Q: What is the target, and where does the nanobody sit on it?

A: It is a DUF3848 domain-containing protein from Lachnospiraceae, possibly just one domain. The site is mostly helical, with adjoining loops, and mixes hydrophobic and acidic side chains. All structures and binding outcomes here are computed, not measured.

Q: Here is the target: MEEKIQSLYQKLRDISALYLIYRMQNNVEQVKKIIPEIQEFVLWFLDENRFGVEEELYQGMCQNIIVILDDILQAMEQEDIVLLHDAVAYGLMEYLQLFVEEEQEEGTDDNL

And the starting nanobody, numbered sequentially like the target: QVQLQESGGGLEQPGGSLRLSCATSGVTLSRYVTGWYRQAPGKQRELVATFLIMPGTLYADFVEGRFTISRDNAKNTVYLQMNGLRPEDTAVYYCHALKLNISKRTAIQYWGQGTQVTVSS

Predicted complex (target, then binder):
């Protein structure tokens, strides 16, 4: 799962960069190709509270991710490239970043 | 290293207002799920409000409509605006920040020292 999350994040970052920096207007088409990977991530998070987060907070995070996925699907249905970019860049990508950060104490010994 | 420091607590009348602040240092707070918990004497710590990822905030059922969480990323500060205070809101309020480590399958959590809120009857 960790490698799949990294791969998904990179694909979304590339789609976002093509939209934002290179002014491409095909983000709906590009996101459609990776919807199965997005759905796999969401289902994996919803399956269980695997990080020991307090249950009320975990349920709130689950609802938040579901809303973000719904916004993505709605933007694709409406062909709304601006809404899709916002839901990807400021929603789903930020959630993926929440799961992927190294701790300082563990990395210190490995650098020697 | 994340450090959290609460301020803005105090004594208030029923129906009054307070604004809590949580100043952070060491890291960019916007990379964390951040929020507020409270603990009254003899009770368990309970969630009050959480600033989730856009477009999300979470409020405990008991505070919906009276409290508002917000965040100023430029100042690395999280706020809790508390209106319509009740004696039941008397507790120590703690700032909380959460990050998830997927490789270790653990939550990394930070807590402030707390600020006392007292609502007299």
């Amino acid at each position: 799962m960790e490698e799949k999350i990294q791969s998904l994040y990179q694909k979304l970052r590339d789609i976002s960069a093509l939209y934002l920096i290179y002014r491409m207007q095909n983000n709906v088409e590009q996101v459609k190709k990776i919807i199965p990977e997005i759905q796999e991530f969401v289902l994996w998070f919803l399956d269980e509270n695997r990080f020991g987060v307090e249950e009320e907070l975990y349920q709130g995070m689950c609802q938040n991710i579901i809303v973000i996925l719904d916004d993505i699907l709605q933007a694709m249905e409406q062909e709304d490239i601006v809404l899709l970019h916002d839901a990807v860049a400021y929603g789903l990508m930020e959630y993926l970043q929440l799961f992927v950060e190294e701790e300082q104490e563990e990395g210190t010994d490995d650098n020697l | 290293q994340v450090q959290l420091q609460e301020s803005g607590g105090g004594l208030e009348q029923p129906g009054g207002s307070l604004r809590l602040s949580c100043a952070t240092s060491g890291v960019t707070l916007s990379r964390y799920v951040t929020g507020w918990y409270r603990q009254a004497p003899g009770k368990q710590r309970e969630l009050v409000a959480t600033f989730l990822i856009m477009p999300g905030t979470l409020y405990a059922d008991f505070v919906e409509g009276r409290f508002t969480i917000s965040r100023d990323n430029a100042k690395n500060t999280v706020y809790l605006q508390m209106n319509g205070l009740r004696p039941e809101d008397t507790a120590v309020y703690y700032c909380h920040a959460l990050k998830l480590n997927i490789s270790k399958r653990t939550a990394i959590q930070y807590w402030g020292q707390g600020t006392q809120v007292t609502v007299s009857s």

What comes of the binder substitutions L100T and S103T?

A: This variant is expected to be a much weaker binder, with no reliable placement. In CDR3, Leu100 lay against the target's Phe51 and Phe99, while Ser103 only grazed the target. Threonine may be too small and polar for that aromatic patch.

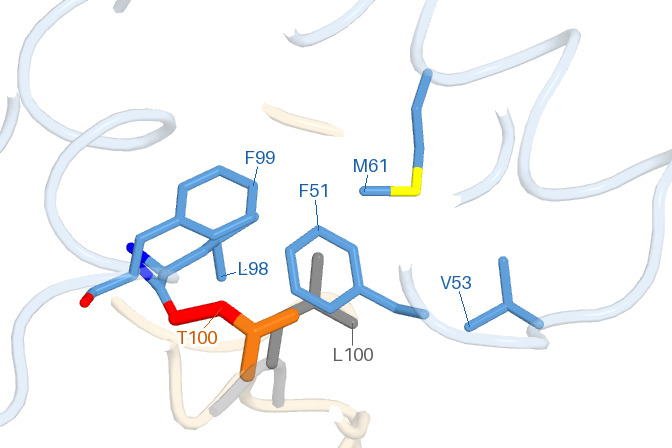
L100T near the target's Phe51 and Phe99, with the old side chain gray, the new one orange and target residues blue. In every panel, a dashed line is a polar contact in that particular model; a bond that most other predictions lack is treated as absent in the text.

Q: What about M54E with P55K, in CDR2?

A: A much stronger binder is expected, and it becomes the current lead. Met54 rested on the target's Tyr90, whereas Glu54 hydrogen-bonds through its backbone to the target's Glu94. Lys55, like Pro55, makes only glancing contact. Removing proline may let the loop settle differently, though neither substitution is isolated.

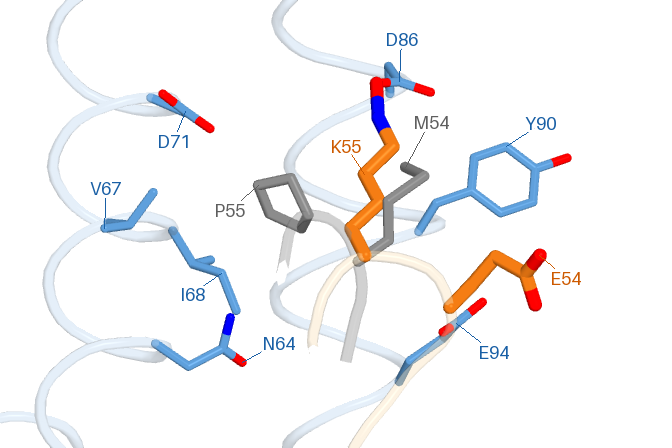
M54E and P55K beside the target's Asn64, Tyr90 and Glu94.

Q: Then R31Y and I102L?

A: The pair is expected to make a stronger binder and takes over as the current lead. In CDR1, Arg31 formed a salt bridge with the target's Glu102. Tyr31 instead hydrogen-bonds to the target's Gln97 and spreads along Val100 through Glu102, which may suit a broad ring. Leu102 keeps isoleucine's hydrophobic contacts and adds the target's Ile5.

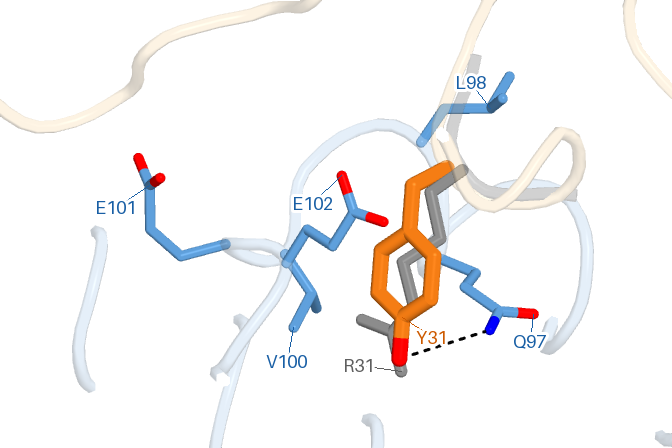
R31Y with the target's Gln97, Val100, Glu101 and Glu102.

Q: How do L52T and T106V fare?

A: They are expected to give a weaker binder. Leu52 lay against the target's Met61 and Asn64. Thr52 keeps Met61 and hydrogen-bonds to the target's Tyr95, but that may not repay the lost hydrophobic bulk. Binder residue 106 merely brushes the target either way.

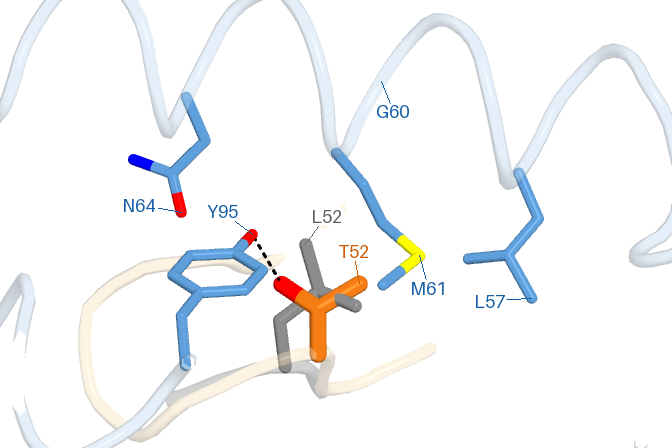
L52T among the target's Met61, Asn64 and Tyr95.

Q: And Y31L with L98Y?

A: The expectation is a much weaker binder that cannot be placed with confidence. Leucine cannot make Tyr31's hydrogen bond, and tyrosine may crowd the spot where the binder's Leu98 met the target's Val53. Either could be responsible.

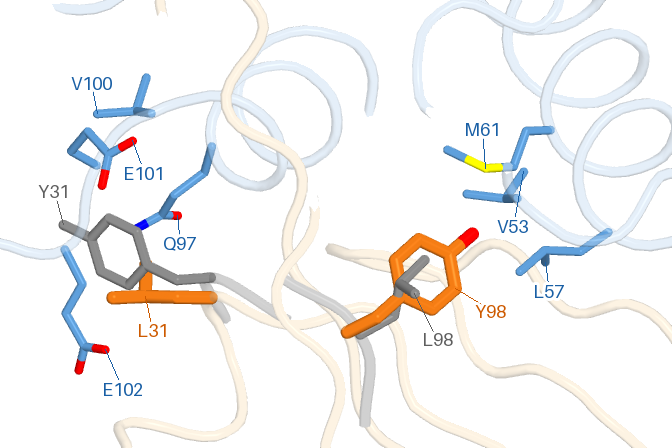
Y31L and L98Y laid onto the earlier pose, near the target's Val53 and Gln97.

Q: What if T106V is paired with I53T?

A: This variant is expected to be a stronger binder, making it the current lead. Ile53 touched the target's Ile68, Gly91, Glu94 and Tyr95. Thr53 keeps the latter pair and hydrogen-bonds to the target's Asn64, while the binder's Glu54 gains a backbone bond to the target's Tyr90. Val106 remains peripheral, so a better-seated CDR2 is the likelier explanation.

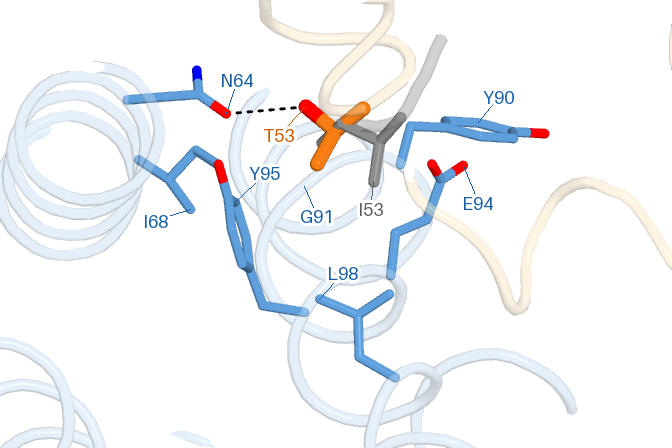
I53T with the target's Asn64, Glu94 and Tyr95.

Q: What do K99W and L102K do in CDR3?

A: They yield what is expected to be a much weaker binder. Lys99 hydrogen-bonded to the target's backbone at Gln97 and Val100; Trp99 finds no lasting contact. Lys102 gives up leucine's contacts with the target's Met1, Glu2, Trp44 and Phe51, a largely nonpolar patch that probably disfavors charge.

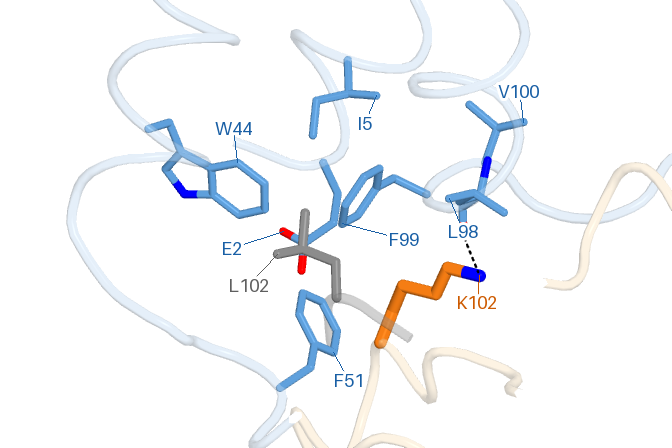
L102K near the target's Trp44, Phe51 and Phe99.

Q: Suppose Y31R and K55P restore those starting residues?

A: A much weaker binder is expected. Arg31 recovers its salt bridge but lacks tyrosine's hydrogen bonds, which in the current lead reach the target's Tyr9 and Glu103. Pro55 loses Lys55's backbone bonds to the target's Asn64 and Tyr90, plausibly because proline restricts the loop and has no amide hydrogen.

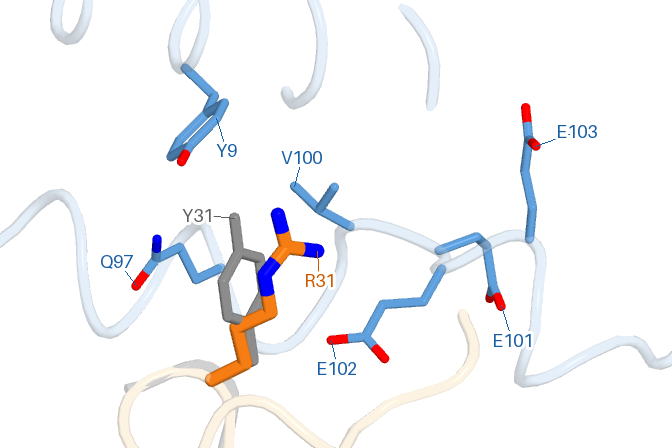
Y31R with the target's Tyr9, Gln97 and Glu102.

Q: And Y31I with K55G?

A: This too is expected to be a much weaker binder, and its position on the target is uncertain. Isoleucine lacks tyrosine's ring and hydroxyl. Glycine removes the side chain of a residue that rested on the target's Tyr90 and Gly91, and may loosen CDR2.

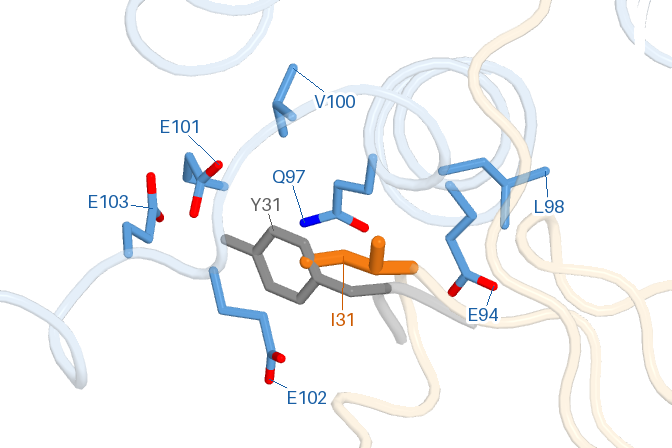
Y31I laid onto the earlier pose, beside the target's Gln97 and Val100 through Glu103.

Q: How about L98R and N101D?

A: The variant is expected to bind much more weakly. Arg98 still meets the target's Val53, but brings charge to a nonpolar contact. Asp101, peripheral like Asn101, lies near the target's acidic Glu101. Both could be unfavorable, and the binder's Leu100 also loses some packing.

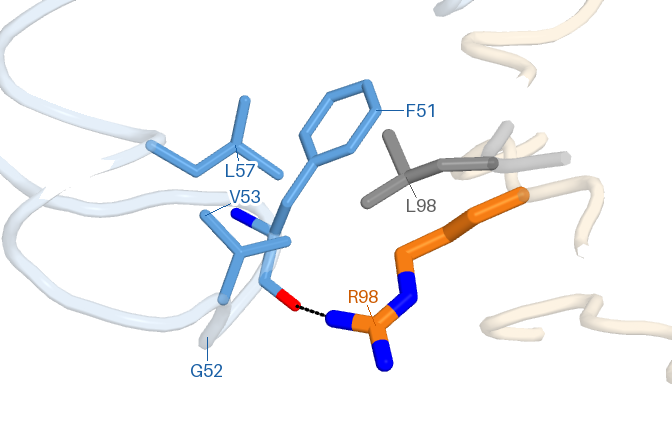
L98R near the target's Phe51, Val53 and Leu57.

Q: What follows from T28I and S30I, in CDR1?

A: It is expected to be about as strong a binder as the current lead, which stays. Ile28 keeps a backbone bond to the target's Glu102 and trades threonine's side-chain bond for contact with the target's Gln104. Ile30 rests on the target's Gln97, which serine only skimmed. Gains and losses may cancel.

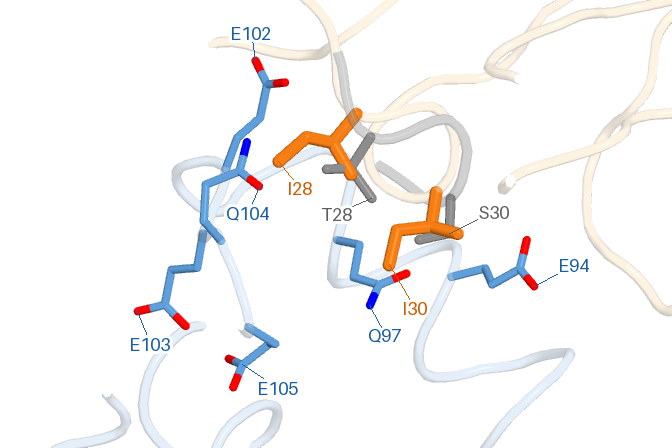
T28I and S30I with the target's Gln97, Glu102 and Gln104.

Q: And T50P with H96Y?

A: Expect a much weaker binder. Pro50 touches the target's Leu57 as threonine did, and Tyr96 meets it more fully than histidine. Those contacts don't explain the result, but the binder's Lys55 loses its bond to the target's Asn64, so proline may distort the strand entering CDR2.

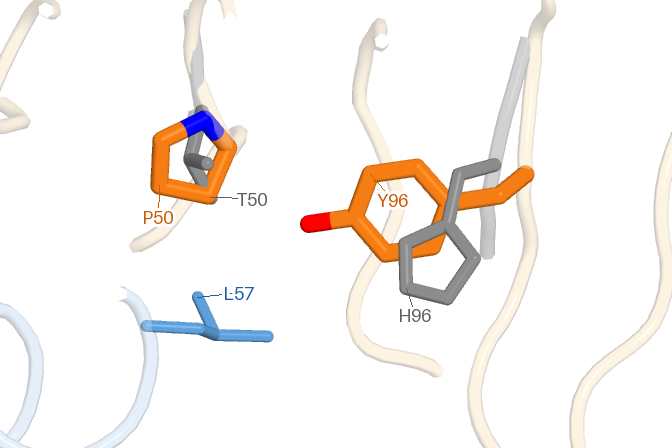
T50P and H96Y around the target's Leu57.

Q: What happens with G56S and R105G?

A: These are expected to produce a weaker binder. Ser56 hydrogen-bonds to the target's Asn64, which glycine only grazed, but the binder's Thr53 loses its own bond there and Glu54 its backbone bond to the target's Tyr90. CDR2 may have shifted. Binder residue 105 hardly engages the target in either form.

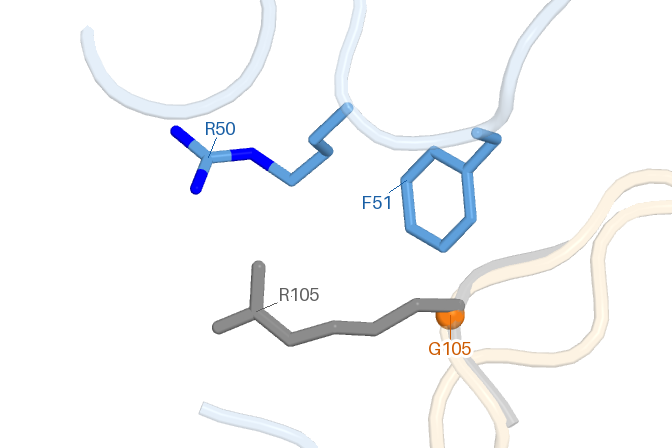
R105G beside the target's Arg50 and Phe51.

Q: What about Y32N and A107V?

A: The result is expected to be a much weaker binder, without a dependable placement. Tyr32 lay against the target's Glu102 and hydrogen-bonded to it; asparagine may fall short. Ala107 paired its backbone with that of the target's Phe51, an approach that branched valine could hinder.

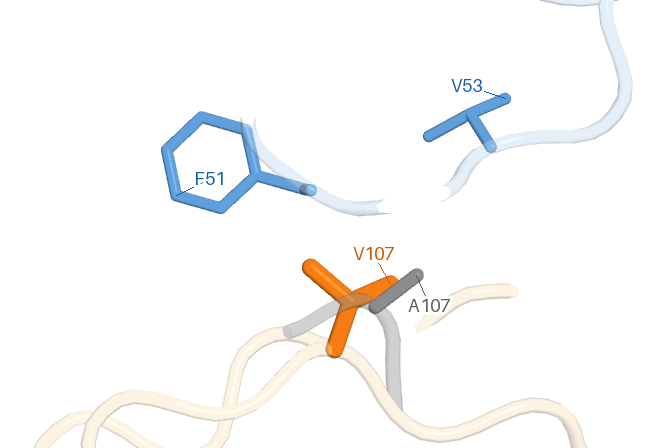
A107V laid onto the earlier pose, near the target's Phe51 and Val53.

Q: And K99W alongside L102S?

A: A much weaker binder is again expected. Trp99 touches the target's Glu101 but lacks lysine's hydrogen bonds. Ser102 bonds to the backbone of the target's Phe99, abandoning leucine's hydrophobic patch. Since K99W accompanies both polar replacements of Leu102, their costs cannot be separated.

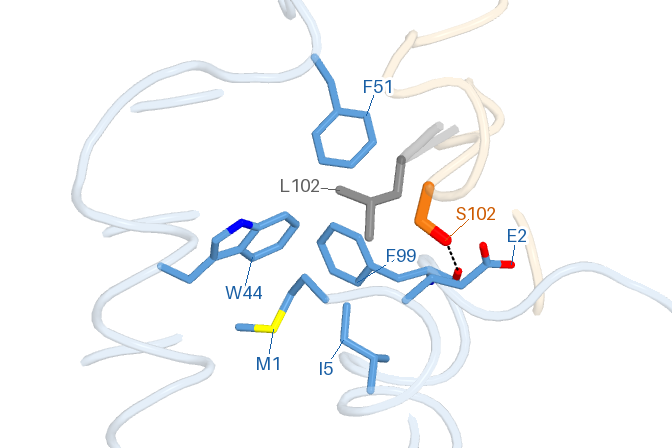
L102S with the target's Trp44, Phe51 and Phe99.

Q: How does Y31R fare with L100I?

A: It is expected to be a weaker binder. Ile100 keeps most of leucine's contacts, including the target's Phe51 and Phe99. Arg31 covers less of the target than tyrosine, and the binder's Thr28 and Tyr32 lose bonds to the target's Glu102, suggesting that Tyr31 helps position CDR1.

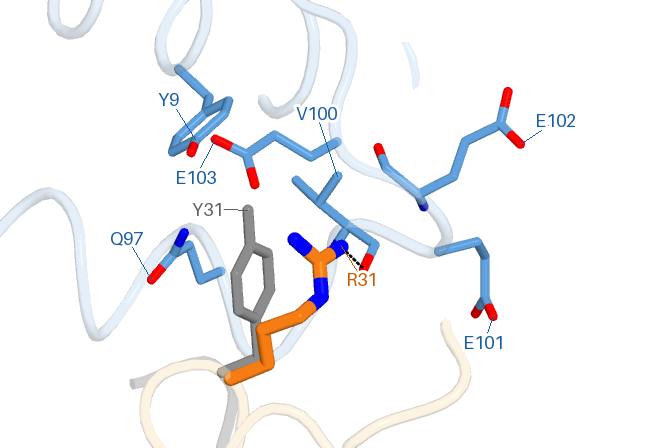
Y31R beside the target's Tyr9, Val100 and Glu102.

Q: And T28K with L52R?

A: This variant is expected to be a much weaker binder. Lys28 loses threonine's side-chain bond to the target's Glu102. Arg52 leaves the target's Met61 and Asn64 for a salt bridge with Glu94, while the binder's Thr53 and Glu54 lose hydrogen bonds. As with L52T, new polar contacts seem a poor exchange for leucine's fit.

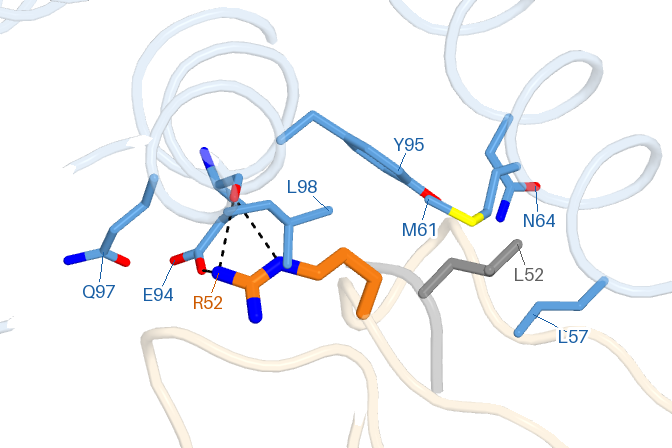
L52R among the target's Met61, Asn64 and Glu94.

Q: Which design comes out best overall?

A: The one carrying R31Y, I53T, M54E, P55K, I102L and T106V. It has a confidently modelled interface and is expected to be a much stronger binder than the start.

Its sequence is: QVQLQESGGGLEQPGGSLRLSCATSGVTLSYYVTGWYRQAPGKQRELVATFLTEKGTLYADFVEGRFTISRDNAKNTVYLQMNGLRPEDTAVYYCHALKLNLSKRVAIQYWGQGTQVTVSS

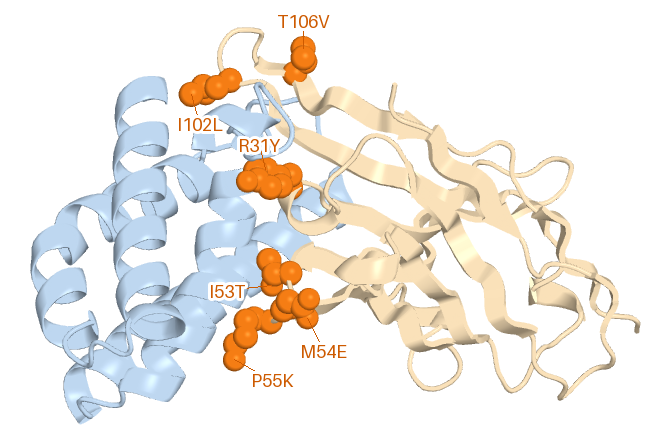
The final complex, with the target pale blue, the binder pale orange and side chains that differ from the start as orange spheres.

Q: What does this target want from a binder?

A: In CDR3, the predictions favor leucines at 98, 100 and 102 against the target's Val53, Phe51, Phe99 and Trp44, with Lys99 and Ala107 bonding to the target's backbone. In CDR1, they favor Tyr31 and Tyr32 along the target's loop around Glu102. In CDR2, they favor hydrophobic Leu52 on the target's Met61, small polar Thr53 at its Asn64, and Glu54 and Lys55 with their backbones against its Tyr90.

They disfavor polar or charged replacements for those leucines, proline at binder positions 50 or 55, and extra hydrogen bonds or salt bridges that displace existing contacts. Because substitutions come in pairs, each single-position preference remains an inference.